# A nanobody against a GIY-YIG domain-containing protein

The starting design is a nanobody whose three binding loops sit against the strands and C-terminal tail of its target, a GIY-YIG domain-containing protein.

Starting design: QLQLVESGGGLVQAGGSMRLSCAASGFIEGMPVGWHRQAPGKQRELVAKIRLESTSYDDSVKGRFTISRDNTKNTVYLQMNSLKVEDTAVYYCAALRYYNGERNEYWGQGTQVTVSS

Target: MAFTYMLRCADGTFYTGWTVDINMRLAAHNAGKAARYTRCRLPVELVYYEEFPEQNAARKREAAIKKMSRRQKERLVKSDYEL

Modelled complex:
Amino acid sequence: MAFTYMLRCADGTFYTGWTVDINMRLAAHNAGKAARYTRCRLPVELVYYEEFPEQNAARKREAAIKKMSRRQKERLVKSDYEL
Amino acid sequence: QLQLVESGGGLVQAGGSMRLSCAASGFIEGMPVGWHRQAPGKQRELVAKIRLESTSYDDSVKGRFTISRDNTKNTVYLQMNSLKVEDTAVYYCAALRYYNGERNEYWGQGTQVTVSS
């Protein structure tokens, strides 16, 4: 089981990543122990994620999301928010 | 197939308290989960939602309702305090799963909450 995720950073920008453990990864970001990008933009909030059976699928989805425009990323976040 | 079952509803006097439970048949940790309600003749409305450590509430229930999650029991709760007659509705639990490129919504069958004056 693997996940592709998006964080909203304190400056309003999005960070995209993948992980096998969302809880551990989010904690690492907010502790300043994950990525330079998020370390300078704390706190971060999980705003979107997708599950995959395999890590390679999560990595491919991460790459695809990173190529998206800001507006496209906002549409993903809005769909998760509108439960 | 994830199944959600609500419980804890019933009759309560205005000003009273009640806790609803949403028991999941499987793992829901990290999924967005929300409580909705539908009063007779009205549209279903989102009341509260939780994802990871983040919560949000409709203005009509802020300060009175609290959503929480127990991941060891795969259960989400709605604590309802200072209940009003206007809170009378069927309460539904819902969860979102994004799996392998698909967005799936899971809904329970609902539990009736009736607040008497």

Numbering runs sequentially along each chain, without an antibody scheme. CDR1 hydrogen-bonds to target N23 and Y49, while CDR2 reaches target E45, L46, D80 and Y81. CDR3 pairs its backbone with that of target E51. All structures and outcomes here are computed rather than measured.

## S54G

Binder S54, in CDR2, hydrogen-bonds to target E45. What happens when its side chain is removed?

Result: The calculation favors S54G, which becomes the running best. Glycine makes no steady contact, but binder L52 gains packing against target V47 and Y49. A more flexible loop may let that leucine settle.

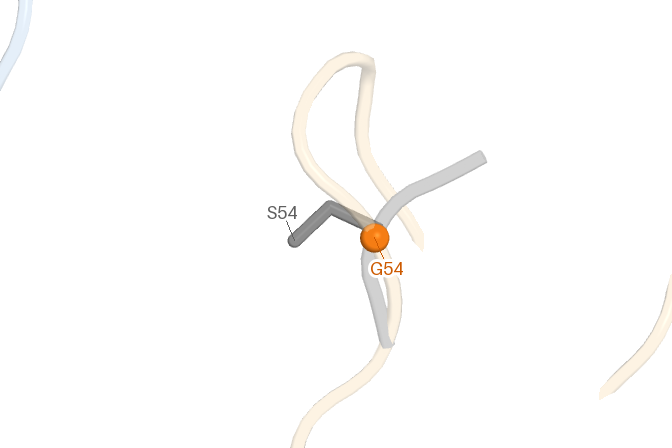
S54G, with the old binder laid onto the new pose and no target residue near enough to draw; close-ups show old side chains gray, new ones orange and target residues blue. Throughout, dashed lines are the polar contacts of just the one model drawn; a bond that most other predictions lack is treated as absent in the text.

## G34Y

In CDR1, G34 only grazes target L83. How does a tyrosine fare here?

Result: It is strongly disfavored. Y34 packs against target L83 and hydrogen-bonds to the target Y81 backbone, but binder K49 loses its packing on that tyrosine. The added bulk probably disturbs the fit around the tail.

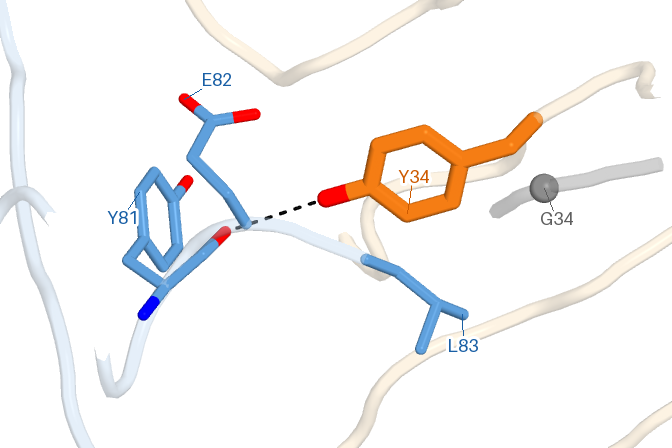
G34Y beside target Y81, E82 and L83.

## E53F

CDR2 residue E53 forms a salt bridge with target R8 and rests against target V47. What does trading charge for an aromatic ring do?

Result: The trade is disfavored by the calculation. F53 lies against target V77, which apparently does not repay the lost salt bridge.

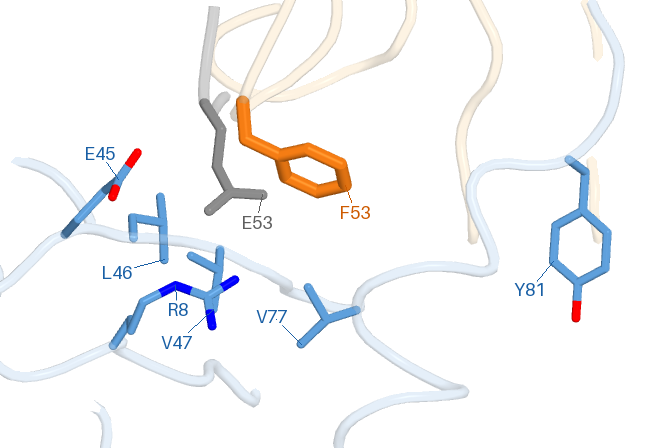
E53F with target R8, V47, V77 and their neighbors.

## Y99R

Y99, in CDR3, lies against target E51 and P53. How does arginine compare?

Result: This mutant is strongly disfavored. It yields no reliable pose, so its contacts cannot tell us why.

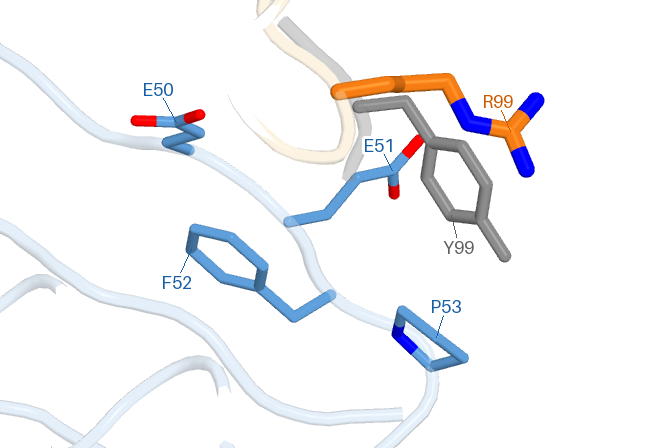
Y99R alongside target E50 through P53.

## Y98H

CDR3 residue Y98 packs against target Y48 and E50, hydrogen-bonds to target S79 and pairs backbones with target E51. What follows from a smaller ring?

Result: Histidine is favored, making S54G/Y98H the running best. H98 keeps the packing and backbone pairing but loses the bond to target S79, whose backbone now bonds to binder R103. The smaller ring may fit this spot more easily.

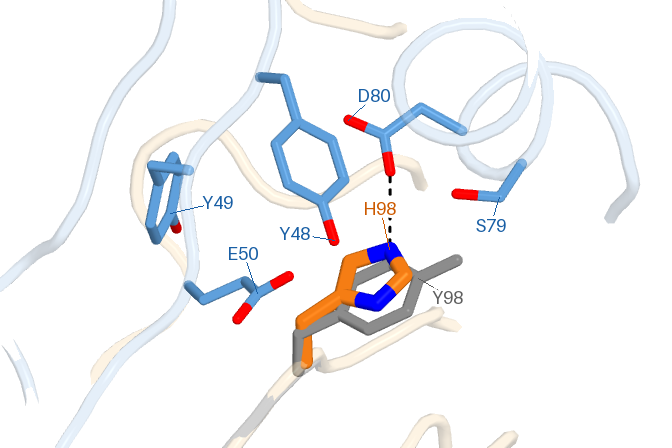
Y98H among target Y48, Y49, E50, S79 and D80.

## G54S

Binder G54 has no steady partner on the target. What if serine returns to CDR2, now that H98 is present?

Result: The calculation disfavors the reversal. S54 merely brushes target Y81, and binder E53 loses its contacts with target R8 and V47. Again, glycine seems to help its neighbors reach the target.

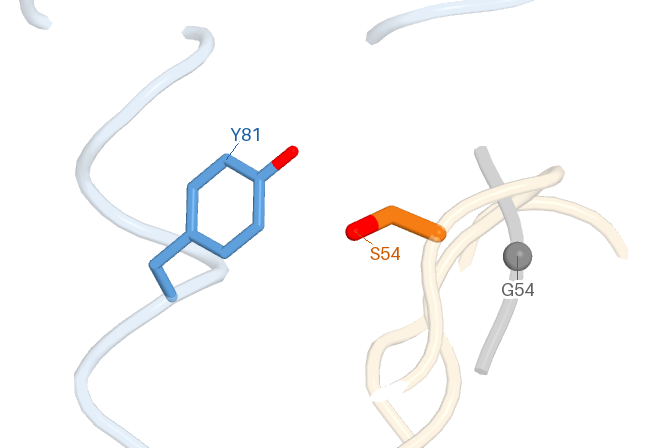
G54S near target Y81.

## P32D

P32, in CDR1, rests against target D80. What is the effect of an aspartate?

Result: P32D is strongly disfavored. It places a negative charge close to target D80, so repulsion is a likely cause, perhaps compounded by the loss of proline's rigidity.

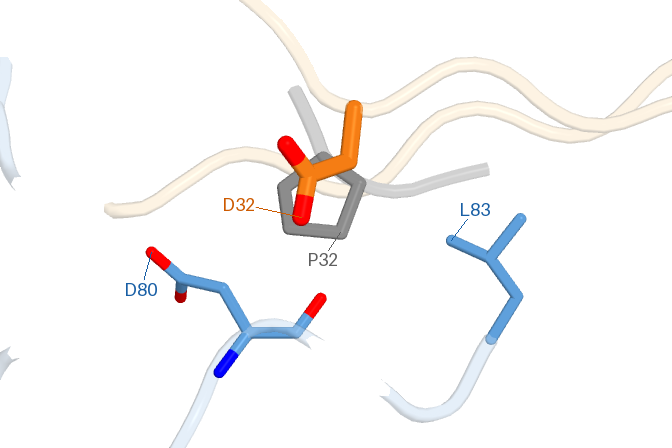
P32D with target D80 and L83.

## E53F

In the running best, E53 still contacts target R8 and V47. Does having H98 change the answer for phenylalanine in CDR2?

Result: The mutation is again disfavored. This time the ring packs against target E45 and V47. Both placements give up the salt bridge to target R8, suggesting that the charge pair matters.

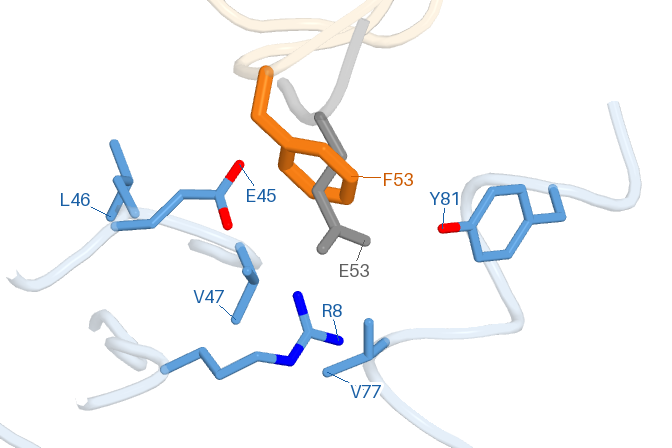
E53F with target R8, E45, V47 and their neighbors.

## N100L

CDR3 residue N100 pairs backbones with target E51 and touches target P53. How does leucine, similar in size but nonpolar, compare?

Result: Leucine is disfavored by the calculation. Both contacts survive, although binder R103 loses its bond to the target S79 backbone. The local contacts do not explain the outcome.

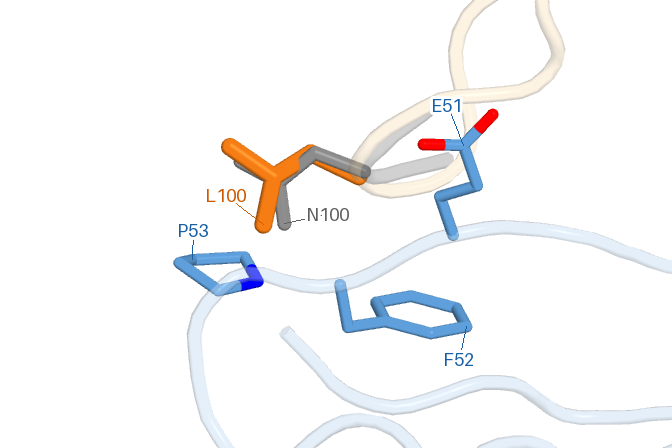
N100L beside target E51, F52 and P53.

## R97K

R97, in CDR3, forms a salt bridge with target E51. Does it matter which residue supplies the positive charge?

Result: The calculation disfavors lysine. The bridge remains, while binder L52 loses contact with target Y48. Arginine's broad, flat charged group may offer better geometry.

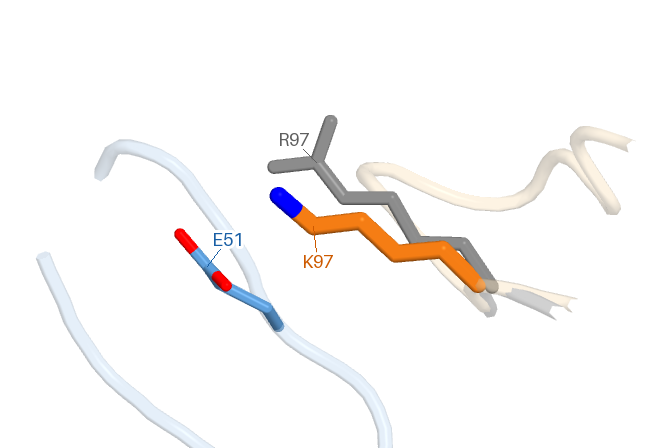
R97K and target E51.

## Y99R

Binder Y99 still lies against target E51 and P53. How does arginine fare with histidine as its CDR3 neighbor?

Result: Once more it is strongly disfavored. R99 touches target E51 but no longer target P53. Aromatic rings stack well on proline, and losing that stacking is a plausible cost.

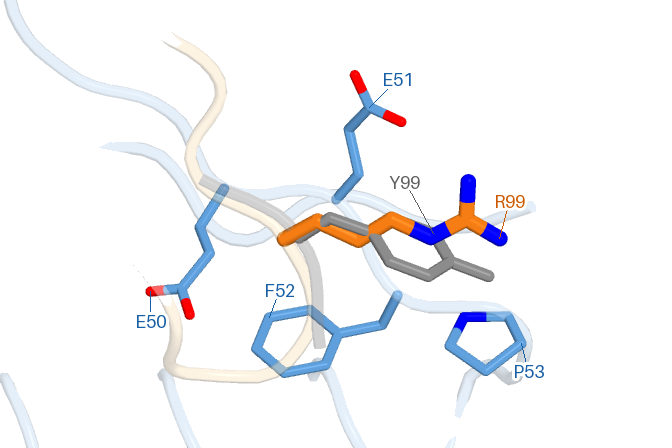
Y99R with target E50, E51, F52 and P53.

## F27I

In CDR1, F27 makes only glancing contact with target Y49. What does isoleucine do here?

Result: F27I is disfavored. I27 has no steady contact, and binder P32 and L52 lose packing on target D80 and V47, respectively, though other contacts form. Phenylalanine may help shape the loop.

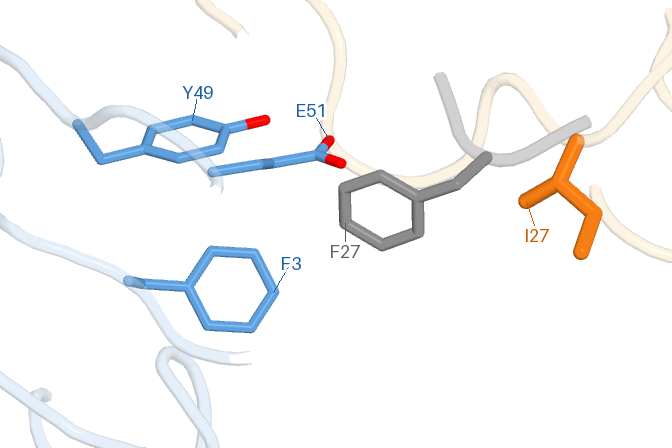
F27I near target F3, Y49 and E51.

## M31W

CDR1 residue M31 lightly touches target Y49 and E51. What happens with the larger tryptophan?

Result: Tryptophan is favored by the calculation, and the running best becomes M31W/S54G/Y98H. W31 hydrogen-bonds to target E51, and no contact is lost elsewhere. Its ring NH is a donor suited to a carboxylate, which may explain the gain.

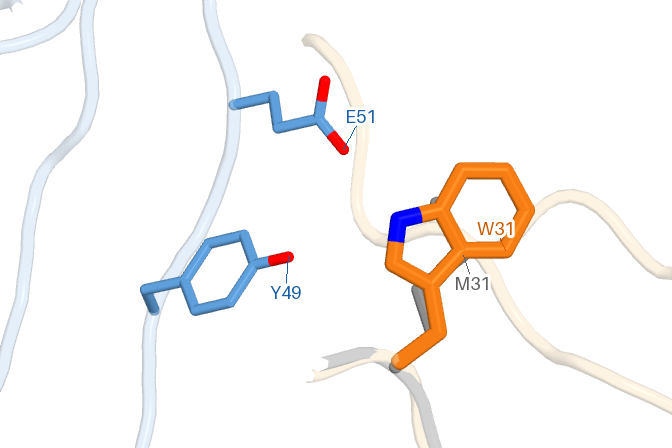
M31W beside target Y49 and E51.

## G34M

Binder G34 now makes a backbone hydrogen bond to target Y81. How does flexible methionine fare at this CDR1 position?

Result: The calculation strongly disfavors it. M34 reaches target L83, but the backbone bond disappears and binder P32 comes off target D80 and Y81. As with tyrosine, the side chain probably takes room that the tail needs.

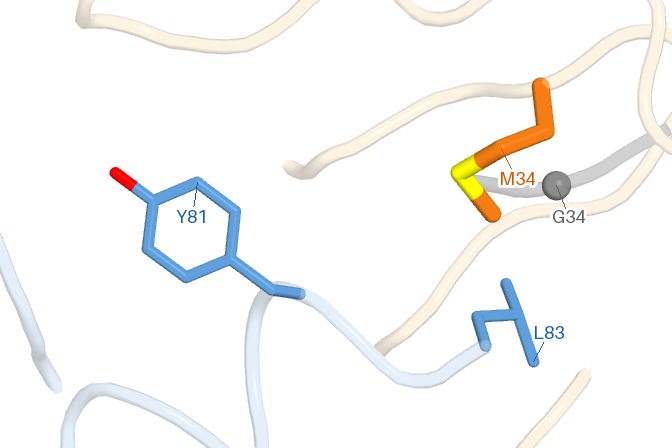
G34M with target Y81 and L83.

## G30Y

G30, in CDR1, just skims target Y49. What comes of adding an aromatic side chain?

Result: The mutant is strongly disfavored. Y30 packs against target F3 and I22 and takes over binder E29's backbone bond to target Y49. Binder P32 loses target D80, however, and binder R51 loses target V77. The loop may need glycine's backbone freedom.

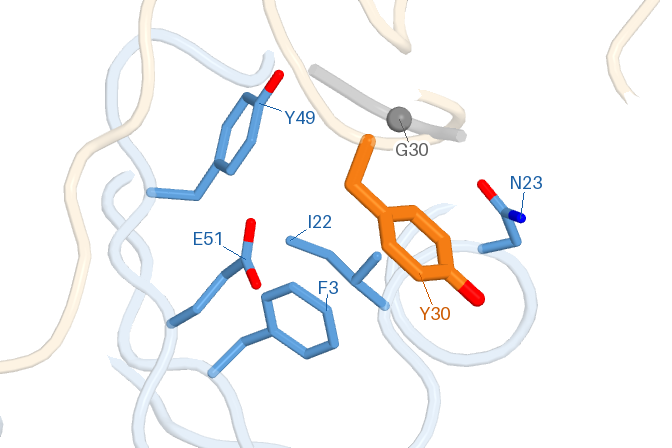
G30Y, with the old binder laid onto the new pose, near target F3, I22, N23, Y49 and E51.

## P32V

Binder P32 now rests against both target D80 and Y81. How does CDR1 respond to valine, which is also small and nonpolar?

Result: Valine is disfavored. The pose shifts, V32 meets target L83, and binder W31 and G34 lose their bonds to target E51 and Y81, respectively. Since even an uncharged replacement carries a cost, proline's shape probably matters.

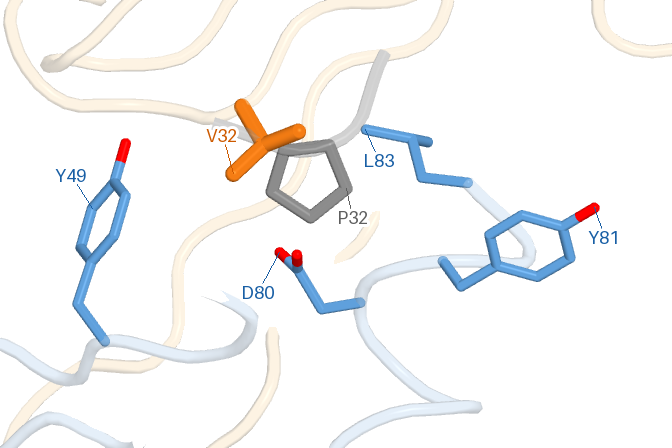
P32V among target Y49, D80, Y81 and L83.

## W31A

W31, in CDR1, hydrogen-bonds to target E51. What if it is trimmed to alanine?

Result: W31A is disfavored by the calculation. A31 only grazes target Y49, and binder P32, G34 and H36 lose contacts with target Y81, although binder F27 and E29 gain others. Tryptophan may both supply its own bond and position the loop.

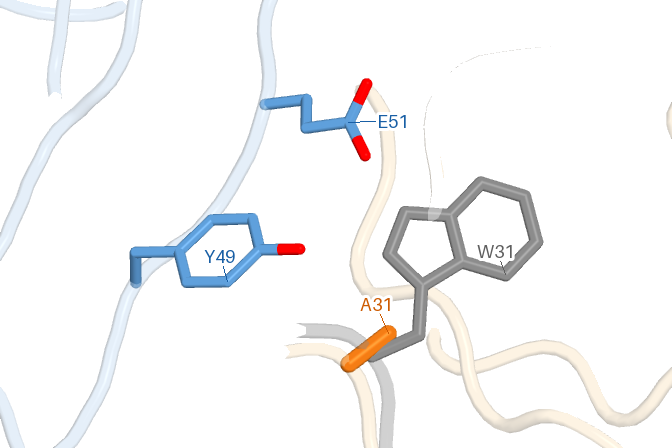
W31A beside target Y49 and E51.

## What this target wants from a binder

The best design overall is M31W/S54G/Y98H. The calculation strongly favors it over the start, and its interface is predicted with confidence.

Final design: QLQLVESGGGLVQAGGSMRLSCAASGFIEGWPVGWHRQAPGKQRELVAKIRLEGTSYDDSVKGRFTISRDNTKNTVYLQMNSLKVEDTAVYYCAALRHYNGERNEYWGQGTQVTVSS

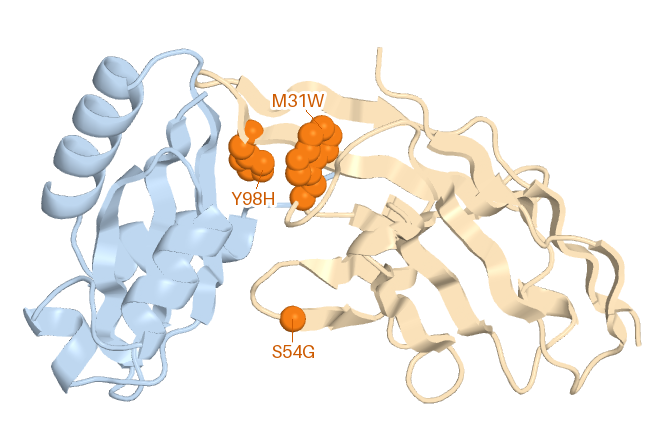
The final complex, with the target pale blue, the binder pale orange and side chains that differ from the start as orange spheres.

Along the target's strands, the predictions favor a binder that surrounds target E51, with a salt bridge from R97, a hydrogen bond from W31 and backbone pairing from H98 and N100. They also favor aromatic Y99 against target P53. In CDR2, they favor acidic E53 opposite target R8 and glycine at 54, with nonpolar L52 lying along target L46 through Y49.

At the target's tail, binder R51 pairs with target D80, while binder H36 and L96 meet target Y81 and L83. Here the predictions favor rigid proline at binder position 32 and glycine at 34.

They argue against bulk at binder positions 30 and 34, a negative charge beside target D80, and arginine at binder position 99. Even the milder swaps F27I, R97K and N100L are disfavored. A new contact is best judged together with whatever it displaces elsewhere in the modelled interface.